# A nanobody against a DUF3783 domain-containing protein from Acetoanaerobium

The target is a DUF3783 domain-containing protein from Acetoanaerobium, and the binder is a nanobody; residues are numbered sequentially along each chain.

Target sequence: MEKIILYGLNDERTKQIHELLNNHGFENIKFISNEMSNCITGFLHDLDGYTPDRKDGVKAPEIEFMMISGFDGERINQLVSAFKTNQIERPVTSALTPSNKDWIFADLVNEVYEEHLYMTSQMNNQK

Starting nanobody: QVQLVESGGGLVQAGGSLRLSCAASGRTYRVYAMGWFRQAPGKERESVAAISWYNGKTHYADSVKGRFTISRDNSKNTVYLQMNSLKPEDTAVYYCAASLSLGREIRELYDYWGQGTQVTVSS

Structure prediction before any mutation:
């Protein structure tokens, strides 16, 4: 089944994106709090065989992130198009894979955050 | 908007090598990943290799592991695909793509595409 995991949105972005997704037929949406970010990714996607195990002392940084599972290519295209045609900026997006389902969710978000810090450093150095 | 221009394709004998280049221009500071895809006649476009733009992590299709190497030169906004030990099955149009997300092997998460460059491997 299709699932959309959203993390790191402020209240305005949460409302905007939630409405966008619902209006375009995407209904299985789960908002992950910072407190939940140290769970295993497969558990957050409700995969069979995953427990609510958590990695103590680990929390994701606050950056927007969207993770999807159970989508085929057509549905991914529809999702991407919904954001584009409505001129709503899409959070950095990843899909659930056999390799990342066993990661702590915060570690995945941190990879996005590290790329973001590098981008920001490069832009600032251009001043 | 990001524009992508591929080069380096051509005809090569089996066992040979080619190096593809993809020059990116425009608003490239928002690109998280670059990838190479290929499409043989009558087949769907498939992932070949991907690289995270800044941290350099790579991903390869099983069919090309050990033979192909993706790399980047951020000072030139250019991504390369070194293709060694080429086989007739590698014959395809090769497309460069850029993702504003962590697209990896997922074609639909790539936002910008080049026009493609033909690679033909003769037996």
């Amino acid at each position: 089944m299709e699932k959309i995991i959203l993390y790191g949105l402020n209240d305005e972005r949460t409302k905007q994106i939630h409405e966008l997704l619902n209006n375009h037929g995407f209904e299985n949406i789960k908002f992950i709090s910072n407190e939940m970010s140290n769970c295993i990714t497969g558990f957050l996607h409700d995969l069979d065989g995953y427990t609510p195990d958590r990695k103590d002392g680990v929390k994701a940084p606050e950056i927007e992130f969207m993770m999807i599972s159970g989508f085929d290519g057509e549905r991914i295209n529809q999702l991407v198009s919904a954001f584009k045609t409505n001129q709503i900026e899409r959070p950095v997006t990843s899909a659930l894979t056999p390799s990342n389902k066993d990661w702590i969710f915060a570690d995945l978000v941190n990879e996005v955050y590290e790329e973001h810090l590098y981008m920001t450093s490069q832009m600032n150095n251009q001043k | 908007q990001v524009q992508l221009v591929e080069s380096g394709g051509g005809l090569v004998q089996a066992g040979g090598s080619l190096r593809l280049s993809c020059a990116a221009s425009g608003r490239t500071y928002r690109v998280y990943a670059m990838g190479w895809f290929r499409q043989a006649p009558g087949k769907e476009r498939e992932s070949v290799a991907a690289i995270s733009w800044y941290n350099g992590k790579t991903h390869y299709a099983d069919s090309v592991k050990g033979r192909f190497t993706i790399s980047r030169d951020n000072s030139k906004n250019t991504v390369y695909l070194q293709m060694n030990s080429l086989k007739p099955e590698d014959t395809a149009v090769y497309y460069c793509a850029a993702s504003l997300s962590l697209g990896r092997e997922i074609r639909e998460l790539y936002d910008y595409w080049g026009q493609g460059t033909q690679v033909t491997v003769s037996s």

Structures and outcomes alike are computed, not measured: each reported effect rests on an interface score from a structure prediction model.

## The three loops and the target's glutamates

Trial 1 makes four swaps in the starting design: arginine 30 to leucine, serine 52 to glutamate, lysine 57 to tyrosine and arginine 104 to glutamate. Next to the incumbent, the combined variant is predicted to bind the target much worse, so the starting design stays. In that design, Arg30 in the first loop forms a salt bridge with the target's Glu89, and Lys57 in the second loop forms one with the target's Glu111. Ser52 only grazes the target's Glu115, and Arg104, in the third loop, only grazes its Ser99. The variant yields no reliable model of the complex, so its new contacts cannot be described. A plausible reason is charge: leucine and tyrosine cannot replace the two positive partners of those glutamates. The four swaps came together, so the loss cannot be assigned to any one of them.

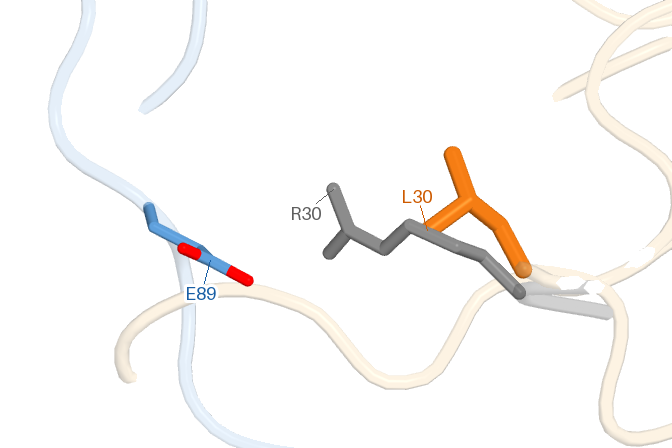
Arginine 30 (gray) to leucine (orange), laid onto the earlier design's pose, with the target's Glu89 in blue. Here and below, any dashes link polar atoms that lie close in one sampled model; the description keeps to bonds found in a majority of the models.

Trial 2 makes one swap, glutamate 108 to aspartate, near the end of the third loop. In this variant, recognition of the target is predicted to be much poorer, and the incumbent is kept. Glu108 lies against the target's Gly73, Ile76 and Asn77, on a helix. Aspartate has the same charge but is one carbon shorter, so reach probably matters here more than charge. The model of the variant is too uncertain to show what becomes of the contact.

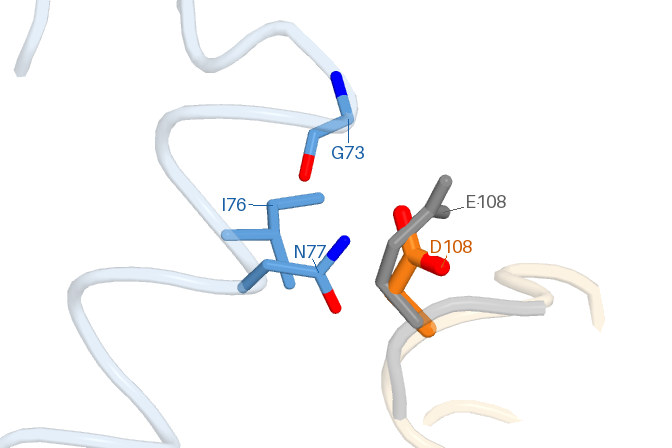
Glutamate 108 to aspartate, with the target's Gly73, Ile76 and Asn77.

## The third loop beside the target's strand

Trial 3 swaps leucine 102 to arginine, in the middle of the third loop. All told, the variant is predicted to bind the target more strongly, and it becomes the incumbent. Leu102 shares a backbone-to-backbone hydrogen bond with the target's Thr93 and rests on its Val112. Arg102 keeps both contacts, reaches the target's Val92 and Ser94, hydrogen-bonds to Ser94, and forms salt bridges with Glu111 and Glu115. One contact goes elsewhere: the backbone of the binder's Tyr54 no longer hydrogen-bonds to Glu115. The likely reason for the gain is that a positive side chain now faces two acidic residues that leucine could not pair with.

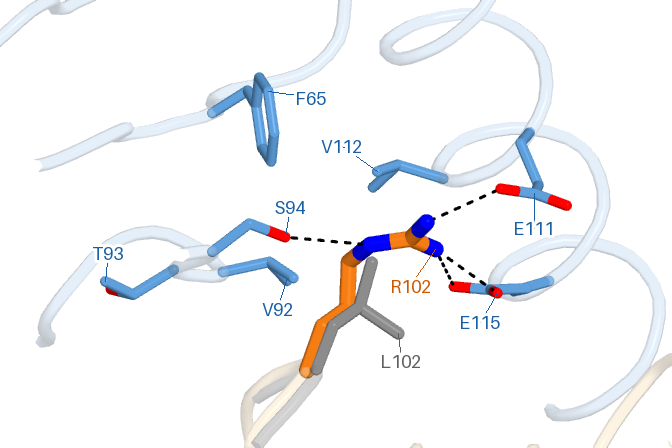
Leucine 102 to arginine, with the target's Phe65, Val92, Thr93, Ser94, Glu111, Val112 and Glu115.

Trial 4 pairs tyrosine 54 to phenylalanine, in the second loop, with serine 101 to arginine, in the third. Next to the incumbent, this variant is predicted to bind the target much worse, and it is set aside. Tyr54 lies against the target's Glu114, Glu115 and Tyr118. Ser101 touches Thr93, and its side chain hydrogen-bonds to Arg90 and to the backbone of Thr93. No dependable model of the variant exists. One possible reason is that a bulky, positive arginine at 101 sits poorly beside the target's own Arg90, but the trial does not separate the two swaps.

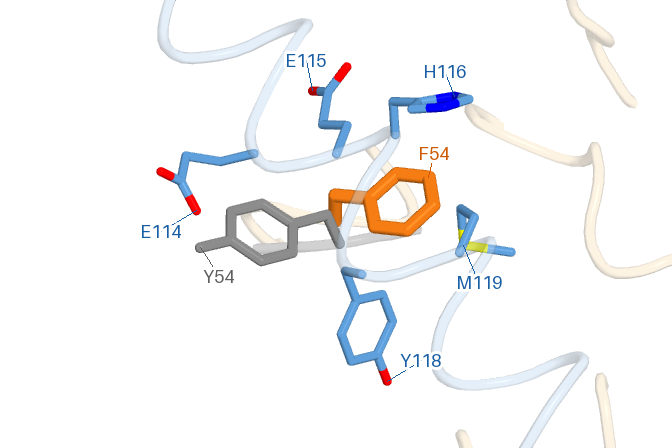
Tyrosine 54 to phenylalanine, laid onto the earlier design's pose, with the target's Glu114, Glu115, His116, Tyr118 and Met119.

Trial 5 makes four swaps: tyrosine 29 to aspartate, tyrosine 54 to alanine, leucine 100 to asparagine and glycine 103 to aspartate. In this variant, recognition of the target is predicted to be better, and it takes over as the incumbent. Asp29 still rests on the target's Met123, as Tyr29 did, while Ala54 keeps contact with Glu115 but gives up Glu114 and Tyr118. Leu100 merely brushed Val92. Asn100 hydrogen-bonds through its side chain to the backbone of Arg90 and Pro91, and through its own backbone to Arg90 and to the backbone of Thr93. Gly103 had no lasting contact, whereas Asp103 lies on Ser94 and Ala95 and its side chain hydrogen-bonds to the backbone of Ala95.

Around them, the binder's Arg27 gains a salt bridge with Glu89, and Arg30 now lies against Glu89 and bonds to the backbone of Arg90. Lost are hydrogen bonds from Asn55 to Glu111 and from Ser101 to Arg90, along with Arg102's packing against Ser94. The new polar side chains in the third loop probably help by meeting exposed backbone, though no swap is tested alone here.

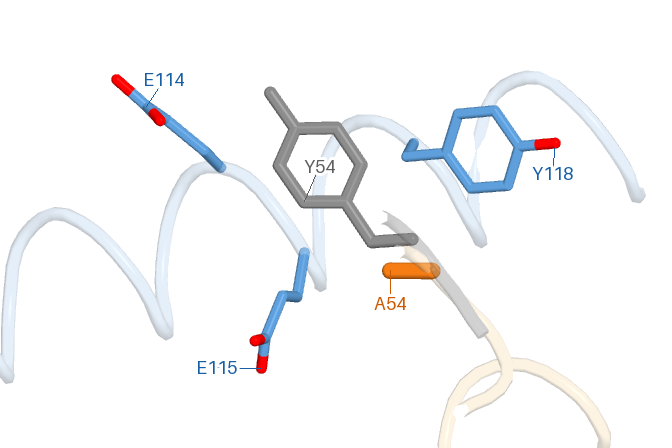
Tyrosine 54 to alanine, with the target's Glu114, Glu115 and Tyr118.

Trial 6 swaps asparagine 100 to glutamate. All told, the variant is predicted to bind the target more weakly, and the incumbent stands. Glu100 loses every hydrogen bond that Asn100 made and only skims Arg90, Val92 and Thr93. Ser101 gives up its bond to the backbone of Thr93 but regains one to Arg90; Leu109 loses a backbone bond to Arg90, and Ala54 picks up Tyr118. The longer, charged side chain apparently cannot stand in for asparagine's amide, even with a positive target residue close by.

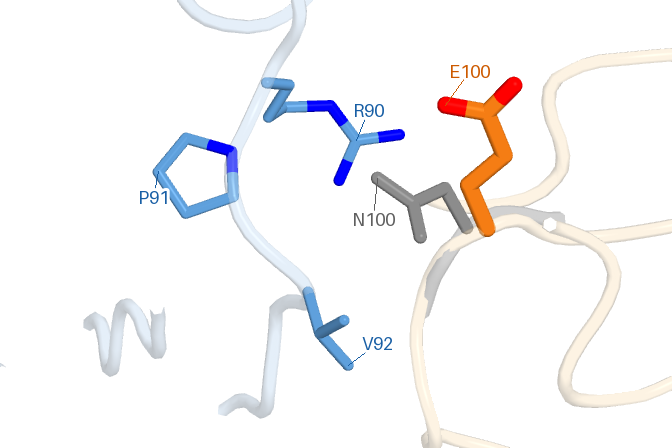
Asparagine 100 to glutamate, with the target's Arg90, Pro91 and Val92.

Trial 7 combines valine 31 to threonine, alanine 54 to tyrosine, arginine 102 to phenylalanine and aspartate 103 to asparagine. Next to the incumbent, this variant is predicted to bind the target much worse, and it is dropped. Tyr54 recovers its contacts with Glu114, Glu115 and Tyr118 and a backbone hydrogen bond to Glu115. Asn103 keeps the contacts of Asp103 and adds a hydrogen bond to Ser94. Val31 had only a faint touch on Met119, which Thr31 lacks.

Phe102 still shares the backbone bond with Thr93 and lies against Glu111, Val112 and Glu115, but both salt bridges and the bond to Ser94 are gone. Arg30 and Leu109 also each lose a hydrogen bond to Arg90. An uncharged ring cannot pair with the two glutamates, which may account for much of the loss, although four swaps changed at once.

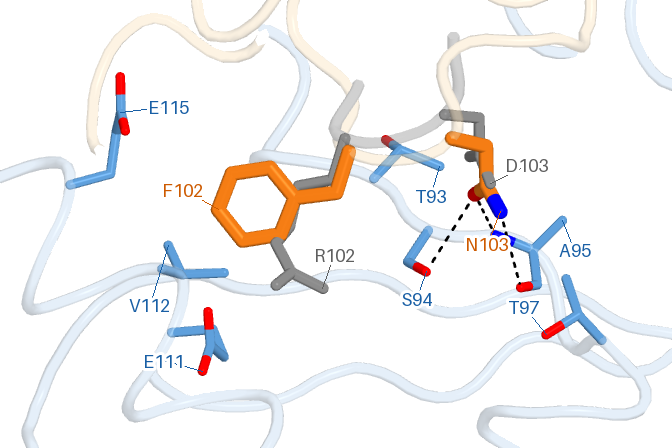
Arginine 102 to phenylalanine and aspartate 103 to asparagine, with the target's Thr93, Ser94, Ala95, Thr97, Glu111, Val112 and Glu115.

Trial 8 swaps arginine 102 to glutamate and nothing else. In this variant, recognition of the target is predicted to be much poorer, and the incumbent remains. Glu102 keeps only its contact with Val112, losing the salt bridges and the hydrogen bonds to Thr93 and Ser94. Asn100 gains a bond to Arg90, but Asp29 leaves Met123, Tyr32 leaves Glu115 and Trp53 leaves Met119. Like charges offer a simple explanation: glutamate now faces the target's Glu111 and Glu115.

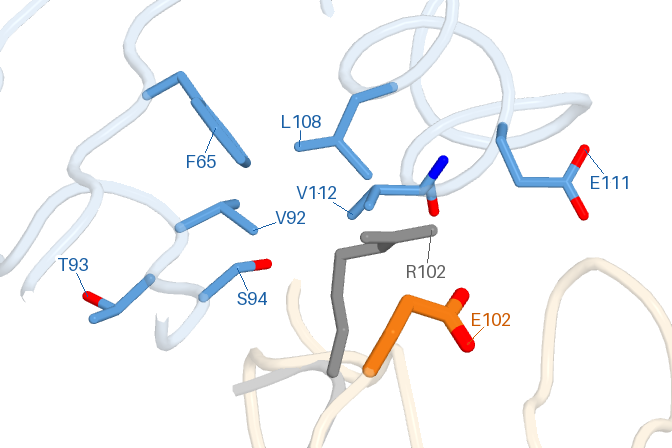
Arginine 102 to glutamate, with the target's Phe65, Val92, Thr93, Ser94, Leu108, Glu111 and Val112.

## The first and second loops over the acidic helix

Trial 9 makes four swaps: valine 31 to isoleucine, alanine 33 to valine, serine 52 to glycine and asparagine 55 to arginine. All told, the variant is predicted to bind the target more strongly, and it becomes the incumbent. Residue 31 brushes Met119 before and after, and residues 33 and 52 have no lasting contact in either design. Position 55 changes most: Asn55 skimmed Glu115, while Arg55 forms a salt bridge with the target's Glu114. Ala54 also gains contact with Tyr118, while Ser101 loses its bond to the backbone of Thr93 and Leu109 its backbone bond to Arg90. The new charge pairing probably contributes, but the other three swaps are not ruled out.

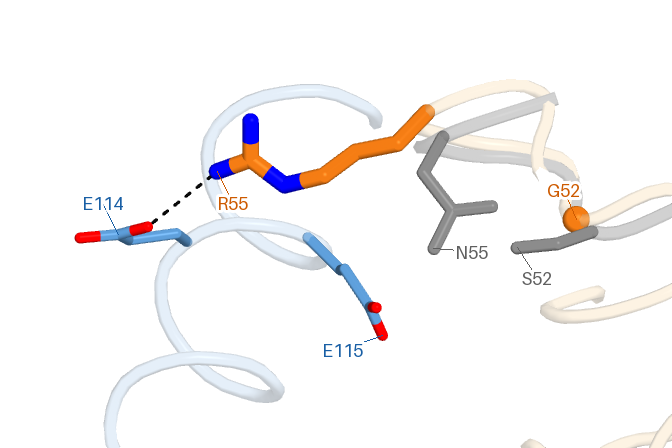
Asparagine 55 to arginine and serine 52 to glycine, with the target's Glu114 and Glu115.

## The far side of the third loop

Trial 10 swaps arginine 107 to glycine. Next to the incumbent, the variant is predicted to bind the target worse, and it is not carried forward. Neither residue has a lasting contact with the target, and the one recorded change, a backbone hydrogen bond from Leu109 to Arg90, is a gain. The contacts therefore do not explain the loss. Glycine's extra flexibility may unsettle the loop, but that is only a guess.

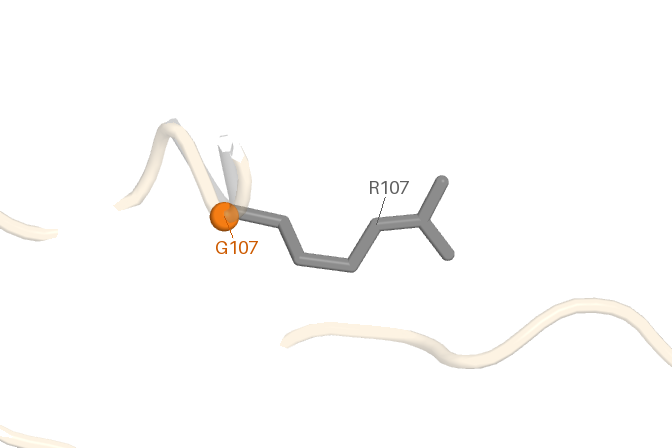
Arginine 107 to glycine, with no target residue close enough to be drawn.

Trial 11 returns to position 102, swapping arginine to tyrosine. In this variant, recognition of the target is predicted to be much poorer, and the incumbent is retained. Tyr102 keeps the backbone bond with Thr93, hydrogen-bonds to Glu111 and lies against Glu111, Val112 and Glu115. Elsewhere, Tyr32 moves from Met119 to His116, gaining a hydrogen bond there, and Ala54 gains a backbone bond to Glu115, while Asn74 loses its backbone bond to Gln126. Tyrosine's hydroxyl can hydrogen-bond but carries no positive charge, so it probably makes a poor substitute for two salt bridges.

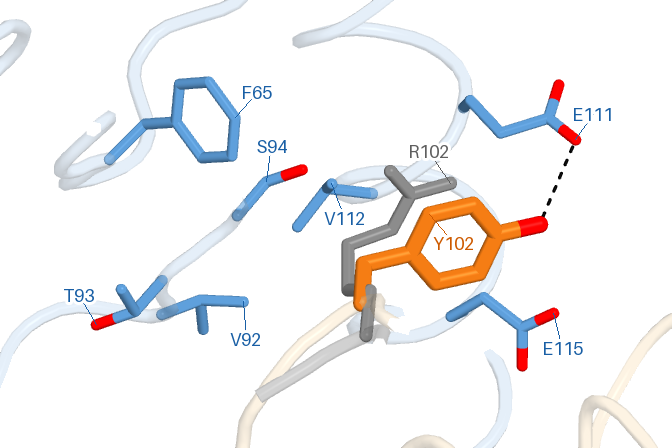
Arginine 102 to tyrosine, with the target's Phe65, Val92, Thr93, Ser94, Glu111, Val112 and Glu115.

Trial 12 makes four swaps: arginine 30 to lysine, alanine 54 to phenylalanine, leucine 109 to lysine and aspartate 111 to tyrosine. All told, the variant is predicted to bind the target far more weakly, and the incumbent holds. Before the swaps, Arg30 pairs with Glu89 and bonds to the backbone of Arg90, and Ala54 touches Glu115 and Tyr118. Leu109 rests on Ile76, and Asp111 forms a salt bridge with Arg90 and a backbone hydrogen bond to Lys84. No trustworthy model shows what replaces these contacts. Losing a greasy residue at 109 and a negative one at 111 could each be costly, but the trial cannot divide the blame.

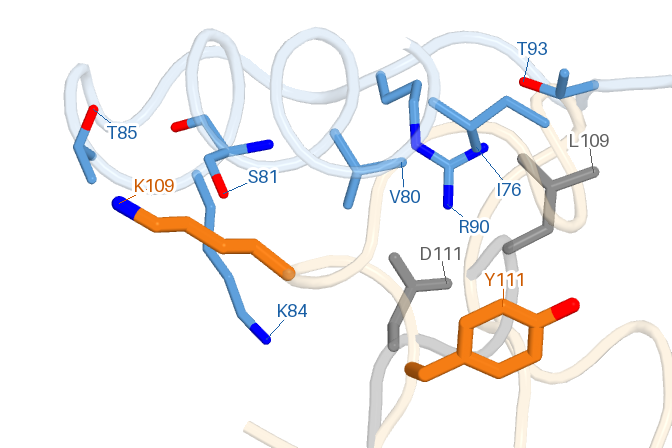
Aspartate 111 to tyrosine and leucine 109 to lysine, laid onto the earlier design's pose, with the target's Ile76, Val80, Ser81, Lys84, Thr85, Arg90 and Thr93.

Trial 13 pairs arginine 104 to leucine with glutamate 105 to aspartate. Next to the incumbent, this variant is predicted to bind the target better, and it becomes the incumbent. Neither position has a lasting contact with the target before or after, so the contacts do not explain the gain. An effect on the loop's own shape is possible but not shown.

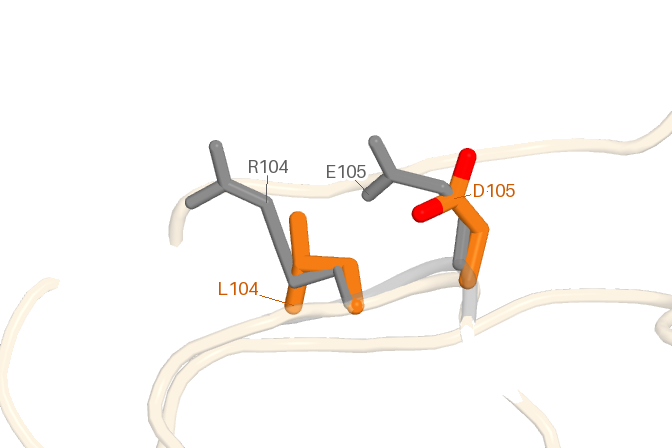
Arginine 104 to leucine and glutamate 105 to aspartate, with no target residue close enough to be drawn.

Trial 14 swaps leucine 109 to threonine. In this variant, recognition of the target is predicted to be much poorer, and the swap is rejected. Leu109 rests on the target's Ile76 and makes a backbone hydrogen bond to Arg90. Thr109 only skims Ile76, Val80 and Arg90. The smaller, more polar side chain probably fills the greasy spot beside Ile76 less well.

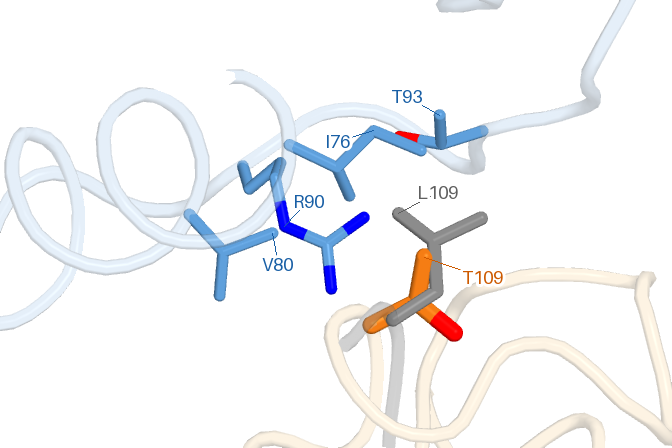
Leucine 109 to threonine, with the target's Ile76, Val80, Arg90 and Thr93.

## The start of the third loop and its neighbors

Trial 15 swaps serine 101 to glutamine. All told, the variant is predicted to bind the target more weakly, and the incumbent stays. Ser101 sits against Thr93, whereas Gln101 makes only light contact with Val92 and Thr93. Next to it, Arg102 loses Val92, Val112 and its hydrogen bond to Ser94, though it now lies against Ser94. Asn100 gains a bond to Arg90 and Asp103 one to Ser94. The larger side chain may crowd this spot and disturb Arg102.

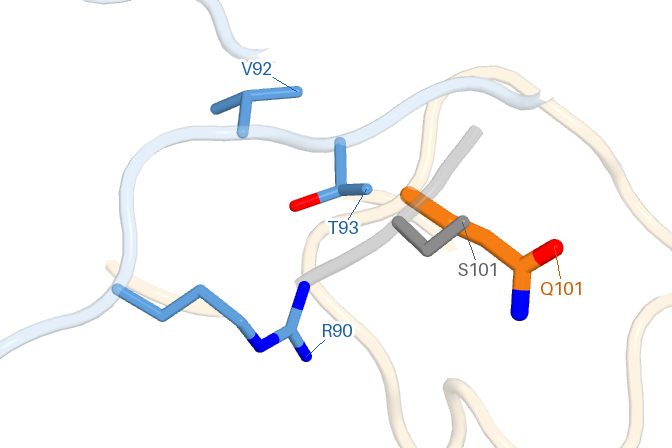
Serine 101 to glutamine, with the target's Arg90, Val92 and Thr93.

Trial 16 pairs arginine 27 to isoleucine with asparagine 100 to aspartate. Next to the incumbent, this variant is predicted to bind the target much worse, and it goes no further. Arg27's salt bridge with Glu89 disappears, and Ile27 only brushes Met123. Asp100 gains a salt bridge with Arg90 but loses Asn100's hydrogen bonds to the backbone of Arg90 and Thr93. Asp29 reaches Met119, while Asp111 drops its backbone bond to Lys84. The new charge pair evidently does not make up for what is lost, though which swap costs more is unresolved.

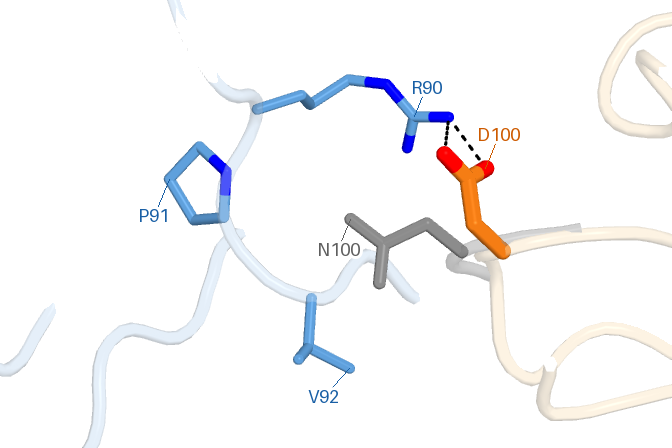
Asparagine 100 to aspartate, with the target's Arg90, Pro91 and Val92.

Trial 17 makes four swaps: arginine 27 to lysine, tyrosine 32 to leucine, asparagine 100 to aspartate and aspartate 111 to glycine. In this variant, recognition of the target is predicted to be much poorer, and the incumbent is unchanged. Tyr32 lies against Val92, Glu115 and Met119, and Asp111 pairs with Arg90; Arg27 and Asn100 hold the contacts described in the previous trial. The variant's pose is too unsure to read. Glycine has no side chain to pair with Arg90, which may be part of the cause, but the four swaps cannot be told apart.

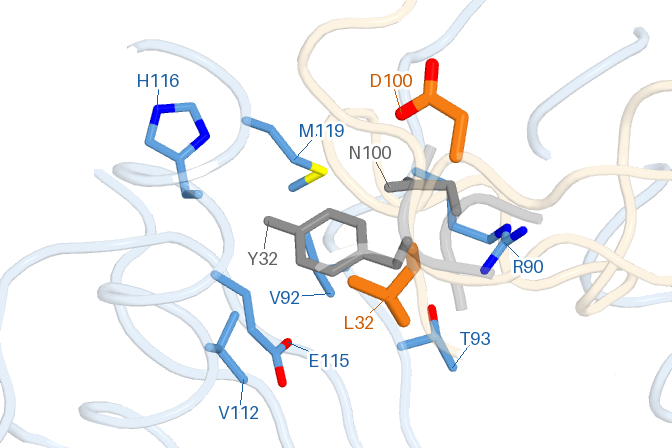
Tyrosine 32 to leucine and asparagine 100 to aspartate, laid onto the earlier design's pose, with the target's Arg90, Val92, Thr93, Val112, Glu115, His116 and Met119.

The best design overall is the variant from trial 13, predicted to bind far better than the starting design.

Final nanobody: QVQLVESGGGLVQAGGSLRLSCAASGRTDRIYVMGWFRQAPGKERESVAAIGWARGKTHYADSVKGRFTISRDNSKNTVYLQMNSLKPEDTAVYYCAASNSRDLDIRELYDYWGQGTQVTVSS

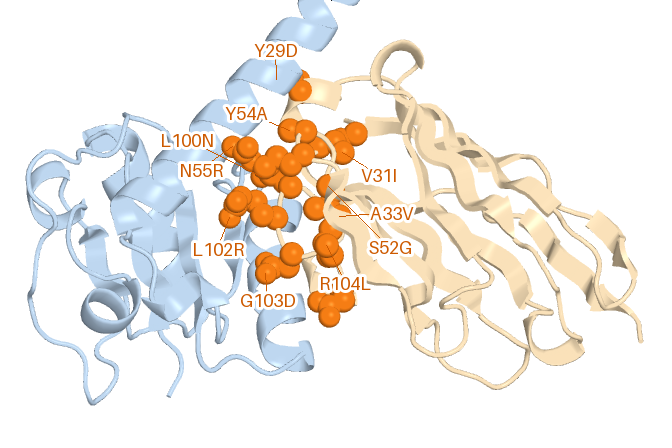
The whole final complex, with the target in pale blue, the binder in pale orange and the side chains that differ from the start as orange spheres.

## What this target asks of a binder

The clearest lesson concerns position 102. The predictions favor a long, positive side chain there, within reach of the target's Glu111 and Glu115. Arginine beats leucine, and glutamate and tyrosine each fail when tested alone. Arginine 55, beside Glu114, fits the same pattern, as do arginines 27 and 30 beside Glu89, but these three were only ever changed in company.

Along the target's Arg90 to Ala95, the predictions favor compact polar residues. Asparagine at 100 is preferred to glutamate, and aspartate there appears only in failed combinations. Serine at 101 is preferred to glutamine. Aspartate 103 arrived with a successful group, so its own share is unknown.

Near the target's Ile76, position 109 wants a greasy side chain, with leucine clearly ahead of threonine, and position 108 wants glutamate's full length. Aspartate 111, opposite Arg90, is probably worth keeping, although it was never replaced alone. At position 54, alanine is tolerated, and whether an aromatic residue would do as well is unsettled.

Residues that do not touch the target still count: arginine 107 is better kept than turned into glycine, and the paired change at 104 and 105 helps, both for reasons the contacts do not reveal. Above all, the predictions advise against placing negative charge opposite the acidic helix, or giving up an established salt bridge for an uncharged ring.